# Reshaping a Nanobody Surface Against S-Adenosylmethionine Decarboxylase

The target is the S-adenosylmethionine decarboxylase proenzyme from a Limisphaerales bacterium, a member of an enzyme family that supplies a building block for polyamine synthesis. The binder is a nanobody, a single antibody domain that reaches its target mainly through three loops, CDR1, CDR2 and CDR3. Residues are numbered sequentially along each chain shown.

Target sequence: MIGTHYILEMYNCPVDVLDNEGLIADAIKTAVERGGLTLLNLATHKFSPQGVTAIGLISESHISVHTWPEFGYCAVDVFTCGSPESAKIAVDHLLQVFKPEDYTIKKVKRGSKITPFPEPEQKKPSVCATTLN

Starting nanobody: QVQLQESGGGLVQAGGSLRLSCAASRSSYSIDFMNWYRQPPGMQRELVATIYSKGKTEYADSVKGRFTISRDRARNTVYLQMNSLKPEDTGVYYCNAFFDDDDSDYIYNYWGQGTQVTVSS

Computed backbone of the complex, before any changes:
Amino acid sequence: MIGTHYILEMYNCPVDVLDNEGLIADAIKTAVERGGLTLLNLATHKFSPQGVTAIGLISESHISVHTWPEFGYCAVDVFTCGSPESAKIAVDHLLQVFKPEDYTIKKVKRGSKITPFPEPEQKKPSVCATTLN
Amino acid sequence: QVQLQESGGGLVQAGGSLRLSCAASRSSYSIDFMNWYRQPPGMQRELVATIYSKGKTEYADSVKGRFTISRDRARNTVYLQMNSLKPEDTGVYYCNAFFDDDDSDYIYNYWGQGTQVTVSS
């Protein structure tokens, strides 16, 4: 197993939060900081007439946020090859910011057929398997 | 099902101390971390303290040096020691935990019912 994908569905969020590019960018930065993750880059886009996409590249993979204010809906992906606890802290912060009335958090394990440490002399990776690219 | 139950709230004079407890009703093998939040009167709920699975702690700036979060894994209980209390610490205190069951494709976030803390001047 290489990593875990956390898929967050948030329903009936406040529309003013969902359409606020700056607030969403700050939410990702804070989520990464609280989780003890490292933010490498952040890209955001505000759509017309409404909606925001924000994607944070982290050393442990990514966080993405997509909002549909017209439906009160927010879709979040958190993919990490690092600590599951760090990812869950990030998710908790996003739940606090978006304040959905209803939500789900699904786990999808990635690379299930891969054994990261087959050799006994292999060093423990300091960051996911990023050097394998 | 997991239930979180807070206790230890009450009325205290400014400068006094309280210790809050949050007990989980079942084994916590799936709990990764626990939080304390508070909701001051007429305000939004805010994070107060976090204890991670390996024992690292974090605090809101407003409570650093006065509050201490700790965990008793044997009792499946988290504590919040609140010293040098101020009137602005008044509010409903909630505990919160993430439950990650390895047999489920889903993660759940559970909240307690809250305990009132009132700090009189």

The site combines a target helix with neighboring strands. The helix presents Glu85, Lys88, Ile89, Asp92 and Gln96, a mixture of both charges with a greasy patch. The strands add Tyr6, Tyr103, Ile105, Lys106 and Lys107. In the starting model, CDR1 and CDR2 lie mostly over the helix, while CDR3 runs along the strands and also reaches Lys88 and Asp92.

All structures and binding outcomes here are computed, not measured in the laboratory. Each candidate carries two mutations and is compared with the best design so far.

## Ser104→Arg and Tyr106→Trp

Both positions are in CDR3. The binder's Ser104 makes a backbone hydrogen bond to target Lys107, and its Tyr106 packs against target Lys106. The mutations bring in a long positive side chain and a larger aromatic one.

This candidate ranks lower, so the starting design stays in place. Trp106 spans Ile105 and Lys106, but Arg104 holds no lasting contact, and Asp101 also loses its backbone bond to Lys107. A likely factor is charge: arginine is poorly suited to a strand rich in lysine.

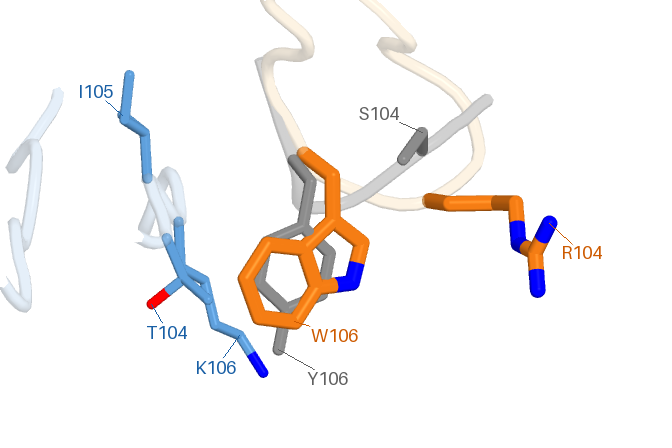
Ser104→Arg and Tyr106→Trp near target Thr104, Ile105 and Lys106, with old side chains gray, new ones orange and target residues blue. Here and below, any dashes link polar atoms that lie close in one sampled model; the discussion ignores those that don't recur across predictions.

## Phe33→Lys and Ile107→Tyr

Phe33, in CDR1, packs on target Lys88, Ile89 and Asp92. Ile107, in CDR3, nestles among Tyr6, Lys88, Ile105 and Lys107, and pairs backbone to backbone with Ile105. One mutation replaces an aromatic ring with a charge; the other replaces a compact greasy side chain with a bulkier ring.

By the model, this candidate is far less likely to bind, and the starting design remains the best so far. The predicted placement is too uncertain to assign new contacts, so they cannot explain the drop or divide it between the mutations.

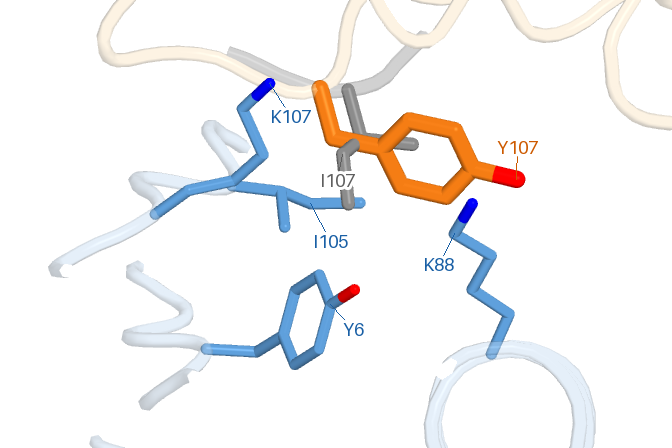
Ile107→Tyr beside target Tyr6, Lys88, Ile105 and Lys107.

## Lys54→Ser and Lys56→Arg

Both lysines are in CDR2. Lys54 only grazes target Glu85, and Lys56 has no lasting contact. The mutations give a short polar side chain at 54 and keep the positive charge at 56.

The candidate comes out ahead in the prediction, and both mutations are carried forward. Ser54 now hydrogen-bonds to Glu85 through its backbone and side chain, while the Arg56 side chain bonds to the backbone of target Arg34. Nearby, the binder's Tyr52 and Glu58 also engage Arg34. The gain plausibly reflects polar groups finding polar partners, though the two contributions cannot be separated.

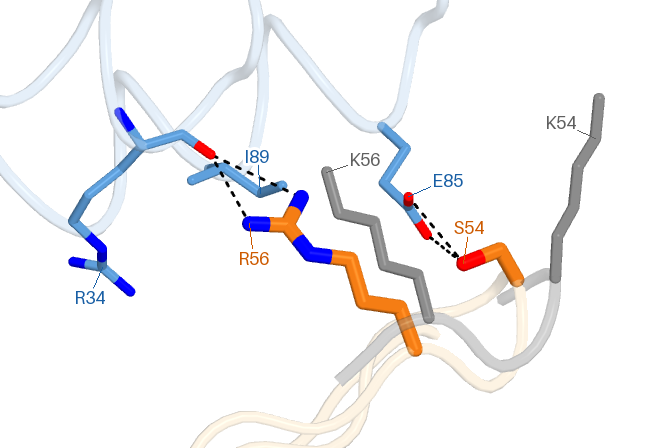
Lys54→Ser and Lys56→Arg near target Arg34, Glu85 and Ile89.

## Asn96→Glu and Asp102→Pro

These CDR3 residues both sit at the edge of the contact. Asn96 brushes target Asp92, and Asp102 brushes Lys107. The mutations lengthen and charge the first side chain and make the second a rigid, uncharged proline.

This candidate ranks higher and becomes the best design so far, with both mutations kept. Glu96 hydrogen-bonds to target Tyr103, perhaps helped by its longer reach. Pro102 still makes only marginal contact with Lys107. Tyr52 gains a hydrogen bond to Asp92, and Phe98 moves its packing from Asp92 to Tyr103.

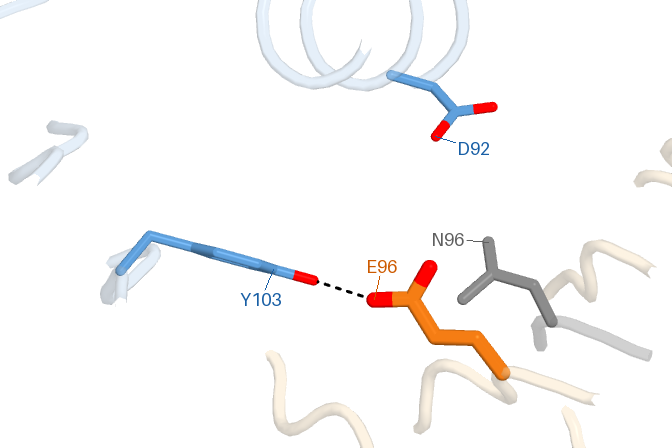
Asn96→Glu near target Asp92 and Tyr103.

## Glu58→Phe and Asp105→Pro

Glu58, in CDR2, forms a salt bridge with target Arg34. Asp105, in CDR3, pairs backbone to backbone with Lys107. Both mutations remove a negative charge, one in favor of an aromatic ring and the other in favor of proline.

Even so, the model finds the candidate more likely to bind, and both mutations are carried forward. Phe58 packs on Arg34 and Ile89, while Pro105 keeps the backbone pairing and packs on Lys106. An aromatic ring probably suits Ile89 better than a charged group does, but the share due to each mutation is unknown.

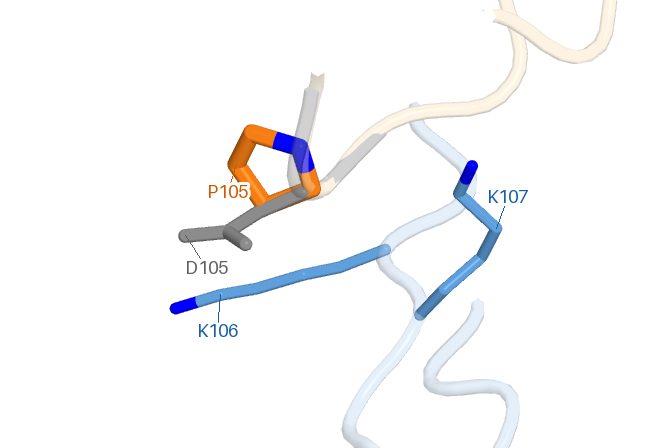
Asp105→Pro beside target Lys106 and Lys107.

## Asp100→Glu and Asn109→Met

In CDR3, Asp100 bridges target Lys88 and Lys107, and Asn109 both hydrogen-bonds to and packs on Tyr103. The mutations lengthen the acid and exchange a polar side chain for a greasy one.

The candidate comes out behind, so neither mutation is kept. Glu100 preserves both salt bridges, and Met109 packs on Leu95 and Tyr103 with a backbone hydrogen bond to the latter. The whole binder shifts, however, bringing its Asp32 close to target Glu85. That meeting of like charges may be part of the cost.

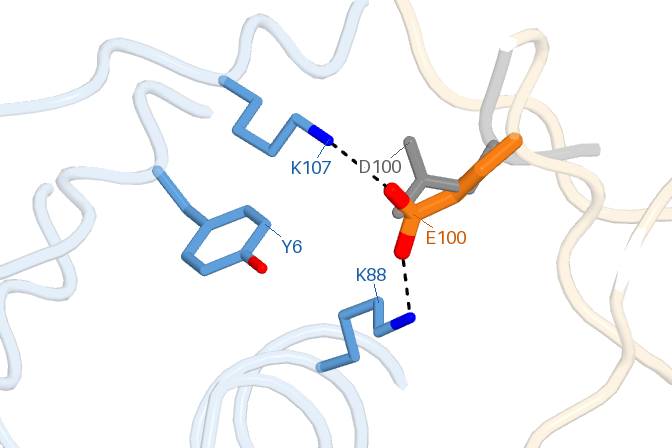
Asp100→Glu near target Tyr6, Lys88 and Lys107.

## Asp100→Glu and Tyr106→Asn

The longer acid at 100 appears again, now with a change at Tyr106, which packs on target Lys106. Asparagine is smaller, polar and lacks a ring.

This pairing ranks far lower, and the best design so far is unchanged. Glu100 still bridges Lys88 and Lys107, whereas Asn106 exchanges packing for a hydrogen bond to Lys106. Asp101 and Ser104 lose their backbone bonds to Lys107. The smaller side chain probably cannot replace the tyrosine's broad packing surface.

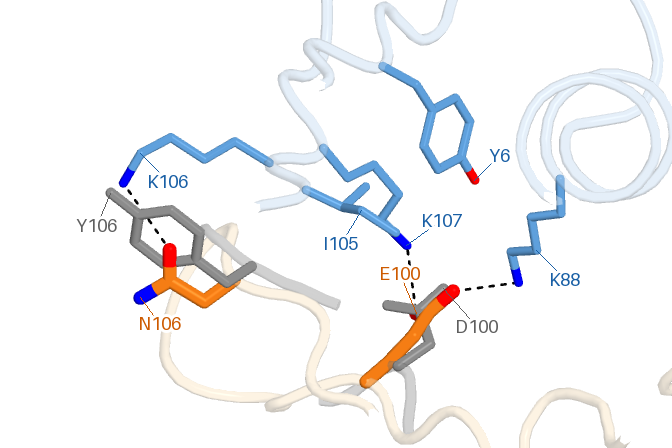
Asp100→Glu and Tyr106→Asn near target Tyr6, Lys88, Ile105, Lys106 and Lys107.

## Tyr52→Val and Asp101→Glu

Tyr52, in CDR2, packs on target Glu85, Ile89 and Asp92 and hydrogen-bonds to Asp92. Asp101, in CDR3, contacts Lys107 through a backbone hydrogen bond. The mutations shrink the first side chain and lengthen the second.

By the model, the candidate is far less likely to bind, and it is set aside. Val52 still packs on Glu85 and Ile89 but loses Asp92; Glu101 retains its backbone bond. Valine has no hydroxyl with which to replace the lost hydrogen bond, a probable contributor to the drop.

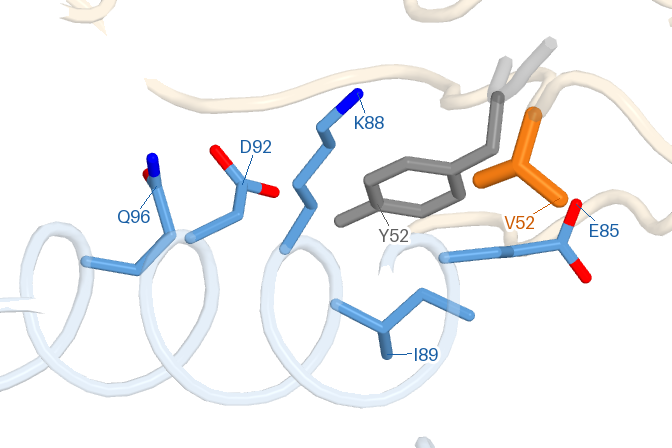
Tyr52→Val near target Glu85, Lys88, Ile89, Asp92 and Gln96.

## Phe58→Ile and Phe98→Pro

Two aromatic residues change together. Phe58, in CDR2, packs on target Arg34 and Ile89; Phe98, in CDR3, packs on Leu95, Tyr103 and Ile105.

The result ranks lower, leaving the best design so far in place. Ile58 makes only glancing contact with Arg34 and Gln96, and Pro98 keeps only Tyr103. The binder also shifts, and Asn35 loses its hydrogen bond to Asp92. Losing two aromatic surfaces at once is a reasonable explanation, but their effects remain tangled.

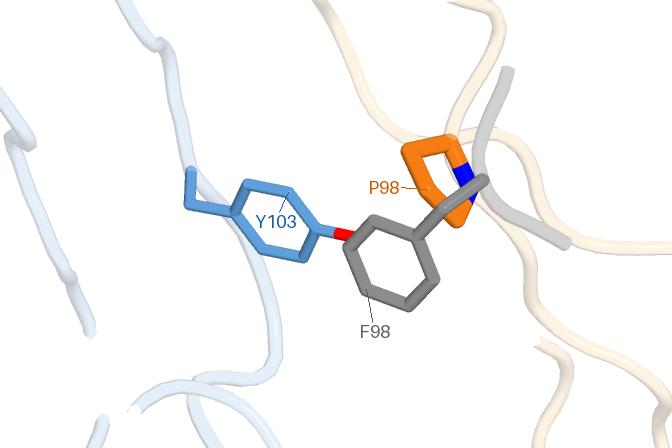
Phe98→Pro near target Tyr103, with the old binder laid onto the new pose.

## Ser53→Leu and Glu96→Gln

Ser53, in CDR2, hydrogen-bonds to target Glu85 through both backbone and side chain. Glu96, in CDR3, hydrogen-bonds to Tyr103. The mutations make position 53 greasy and remove the charge at 96 while keeping its length.

The prediction is essentially level, so the best design so far is retained. Leu53 keeps the backbone bond but not the side-chain one, and Gln96 still bonds to Tyr103. The surviving bonds may explain the tolerance; at 96, a negative charge does not appear essential.

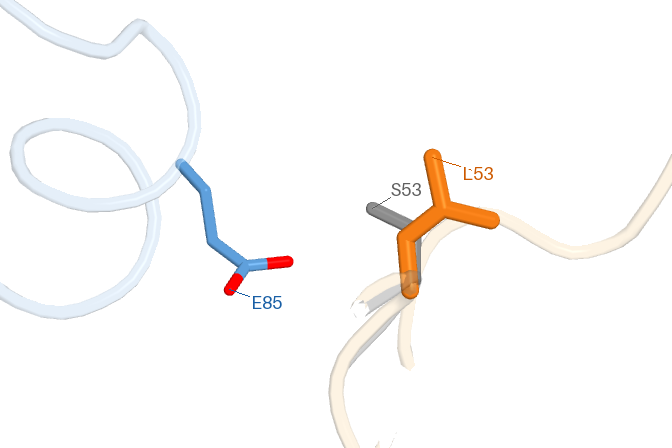
Ser53→Leu near target Glu85.

## Ser54→Leu and Ile107→Tyr

Ser54, in CDR2, bonds to target Glu85 through its backbone and side chain. Ile107, in CDR3, packs on Tyr6, Lys88, Ile105 and Lys107, with backbone pairing to Ile105. The mutations add bulk at both places.

This candidate falls far behind in the prediction and is not adopted. Leu54 keeps its backbone bond and packs on Glu85, but its greasy side chain cannot replace the serine's hydrogen bond. Tyr107 keeps its backbone pairing yet loses Tyr6. These modest changes do not fully account for so large a drop.

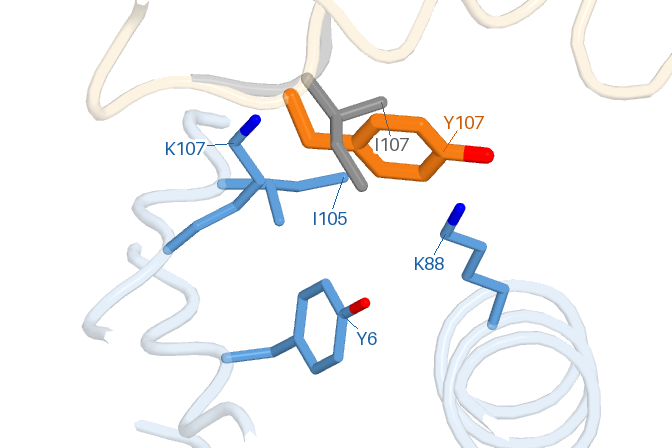
Ile107→Tyr beside target Tyr6, Lys88, Ile105 and Lys107.

## Phe33→Tyr and Phe58→Leu

Phe33, in CDR1, packs on target Lys88 and Asp92, while Phe58, in CDR2, packs on Arg34 and Ile89. One mutation adds a hydroxyl to the ring; the other removes a ring but stays greasy.

The model ranks this candidate far lower, and both phenylalanines remain. Tyr33 keeps Lys88 but loses Asp92, and Leu58 finds no lasting contact. Leucine's lack of an aromatic face may matter at 58, though the pair does not reveal which mutation costs more.

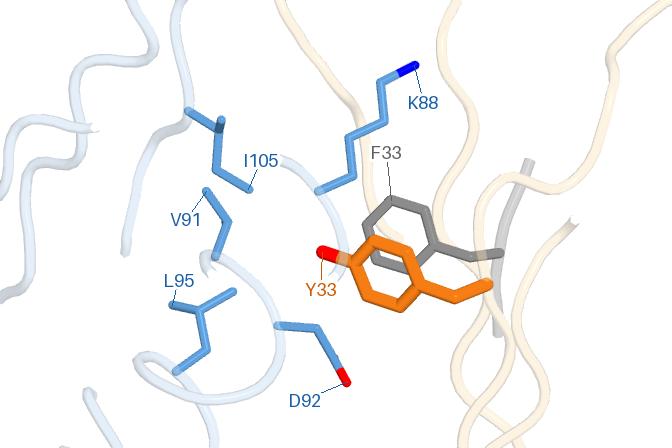
Phe33→Tyr near target Lys88, Val91, Asp92, Leu95 and Ile105.

## Phe98→Trp and Asp100→Thr

Both mutations are in CDR3. Phe98 packs on target Leu95, Tyr103 and Ile105, and Asp100 bridges Lys88 and Lys107. The first becomes a larger aromatic; the second becomes polar but uncharged.

Binding is predicted to be far less likely, so the best design so far stands. Trp98 packs on Val91, Leu95 and Ile105 but leaves Tyr103, while Thr100 barely meets Lys107. Without a negative charge, threonine cannot form the salt bridges, a likely part of the loss.

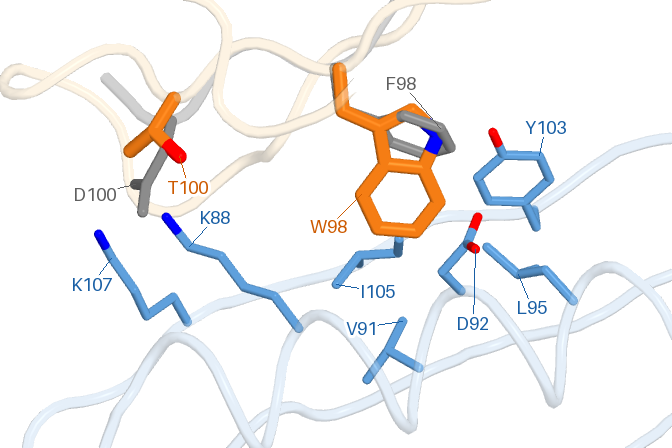
Phe98→Trp and Asp100→Thr near target Lys88, Val91, Asp92, Leu95, Tyr103, Ile105 and Lys107.

## Phe33→Lys and Tyr106→Thr

Phe33, in CDR1, packs on target Lys88 and Asp92; Tyr106, in CDR3, packs on Lys106. Lysine introduces a positive charge, and threonine removes an aromatic ring.

The candidate comes out far behind and is dropped. Lys33 does form a salt bridge with Asp92, but Thr106 only skims Ile105 and Lys106. Asn35 and Tyr52 also lose contacts with Asp92. The small threonine probably offers too little packing surface, and the new salt bridge does not make up the difference.

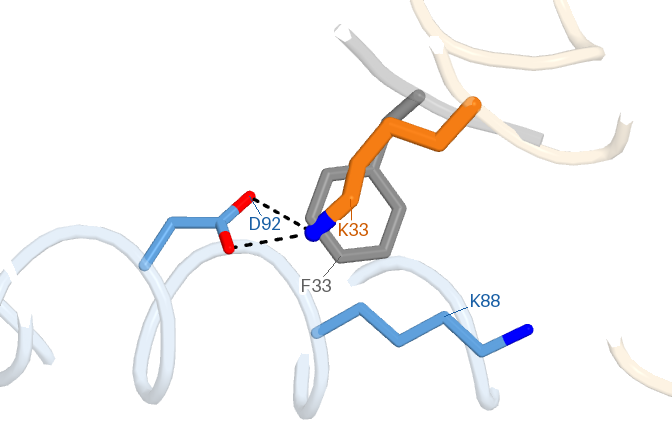
Phe33→Lys near target Lys88 and Asp92.

## Asp100→Pro and Tyr106→Leu

In CDR3, Asp100 bridges target Lys88 and Lys107, and Tyr106 packs on Lys106. The mutations replace an acid with proline and an aromatic with a smaller greasy residue.

This version ranks far lower, so neither mutation is carried forward. Pro100 has no lasting target contact, Leu106 packs on Tyr11 instead, and the binder shifts. Asp32 also loses its salt bridge with Lys88. Proline's lack of charge likely weakens the hold on the lysines.

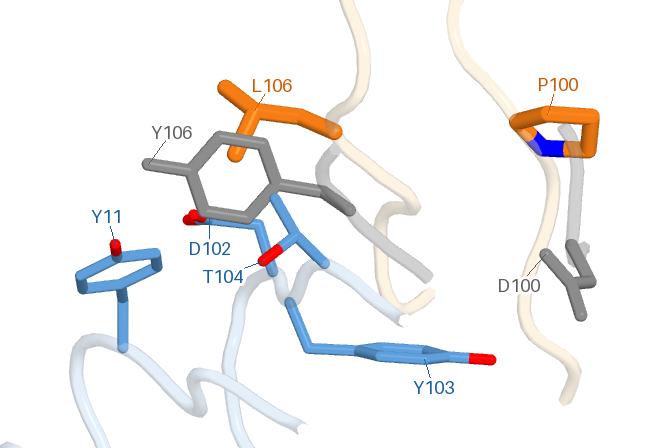
Asp100→Pro and Tyr106→Leu near target Tyr11, Asp102, Tyr103 and Thr104, with the old binder laid onto the new pose.

## Asn35→Tyr and Phe58→Glu

Asn35, in CDR1, hydrogen-bonds to target Asp92. Phe58, in CDR2, packs on Arg34 and Ile89. The mutations enlarge position 35 and restore the acid once present at 58.

By the model, this candidate is far less likely to bind, and the best design so far stays unchanged. Tyr35 keeps the bond to Asp92 and adds packing there, but Tyr52 loses its contacts with that residue. Glu58 barely touches Arg34. Losing the aromatic surface at 58 may contribute, though the pair does not isolate it.

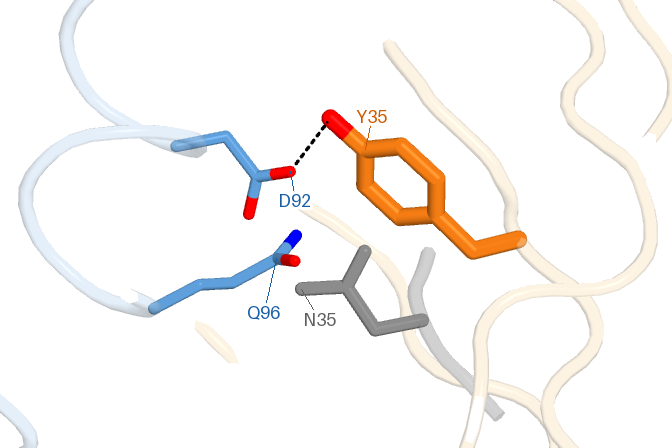
Asn35→Tyr near target Asp92 and Gln96.

## Arg56→Lys and Asp101→Phe

In CDR2, the Arg56 side chain hydrogen-bonds to the backbone of target Arg34 and packs on Ile89. In CDR3, Asp101 uses its backbone to bond to Lys107. One mutation preserves charge; the other replaces an acid with a greasy ring.

The two designs are nearly tied in the prediction, and the existing best is kept. Lys56 retains its bond to Arg34 but loses Ile89, while Phe101 keeps its backbone bond to Lys107. The retained bonds plausibly explain why so little changes.

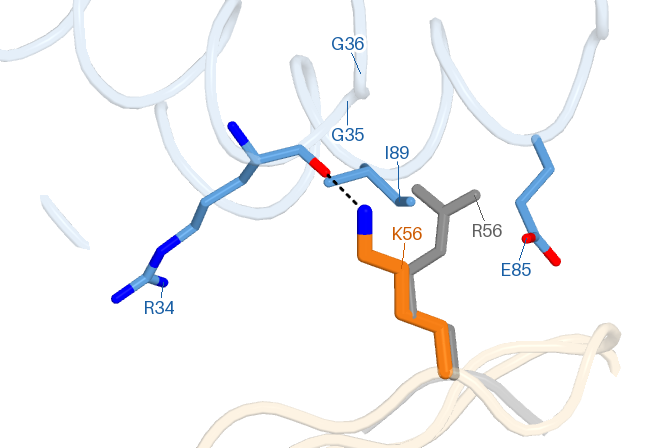
Arg56→Lys near target Arg34, Gly35, Gly36, Glu85 and Ile89.

## The overall best design

The best design overall carries Lys54→Ser, Lys56→Arg, Glu58→Phe, Asn96→Glu, Asp102→Pro and Asp105→Pro. It is predicted to be far more likely to bind than the starting nanobody.

Final nanobody: QVQLQESGGGLVQAGGSLRLSCAASRSSYSIDFMNWYRQPPGMQRELVATIYSSGRTFYADSVKGRFTISRDRARNTVYLQMNSLKPEDTGVYYCEAFFDDPDSPYIYNYWGQGTQVTVSS

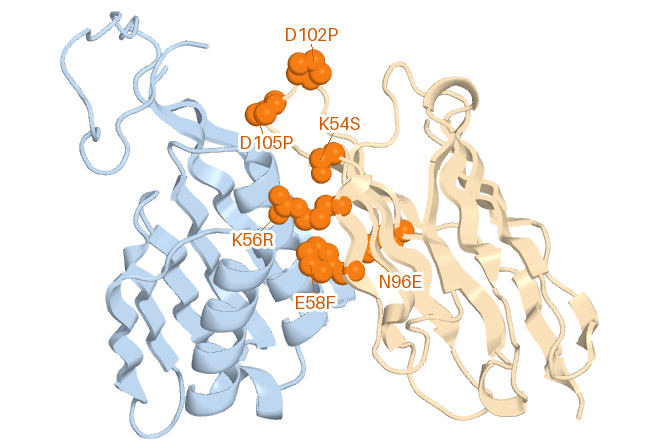
The whole final complex, with the target pale blue, the binder pale orange and the changed side chains as orange spheres.

## What this target wants from a binder

The predictions favor a binder that matches the site's mixed character. Opposite target Lys88 and Lys107, they favor an acid at position 100. Aspartate is the safest choice: glutamate keeps the salt bridges but appears only in losing pairs, and uncharged replacements fare badly in combination.

Aromatic residues carry much of the remaining surface. Phe33, Tyr52, Phe58, Phe98 and Tyr106 are best retained, with tyrosine at 52 also bonding to Asp92. Larger or more polar aromatics are not automatic upgrades, and every loss at these positions came with a second mutation. At 107, compact isoleucine is favored over tyrosine, while Asn35 is a sound partner for Asp92.

Near Glu85, a small polar residue suits position 54; serine at 53 works, but leucine seems tolerated. Position 56 favors a positive side chain that reaches the backbone of Arg34, and either arginine or lysine can do so. At 96, glutamate or glutamine can bond to Tyr103. Position 101 acts through its backbone and appears forgiving, and proline at 105 preserves the backbone pairing with Lys107.

The predictions advise against adding positive charge beside the lysine-rich strand, removing the acid at 100, or trimming the aromatic surfaces. Because the mutations were made in pairs, these are preferences to test singly, not settled rules.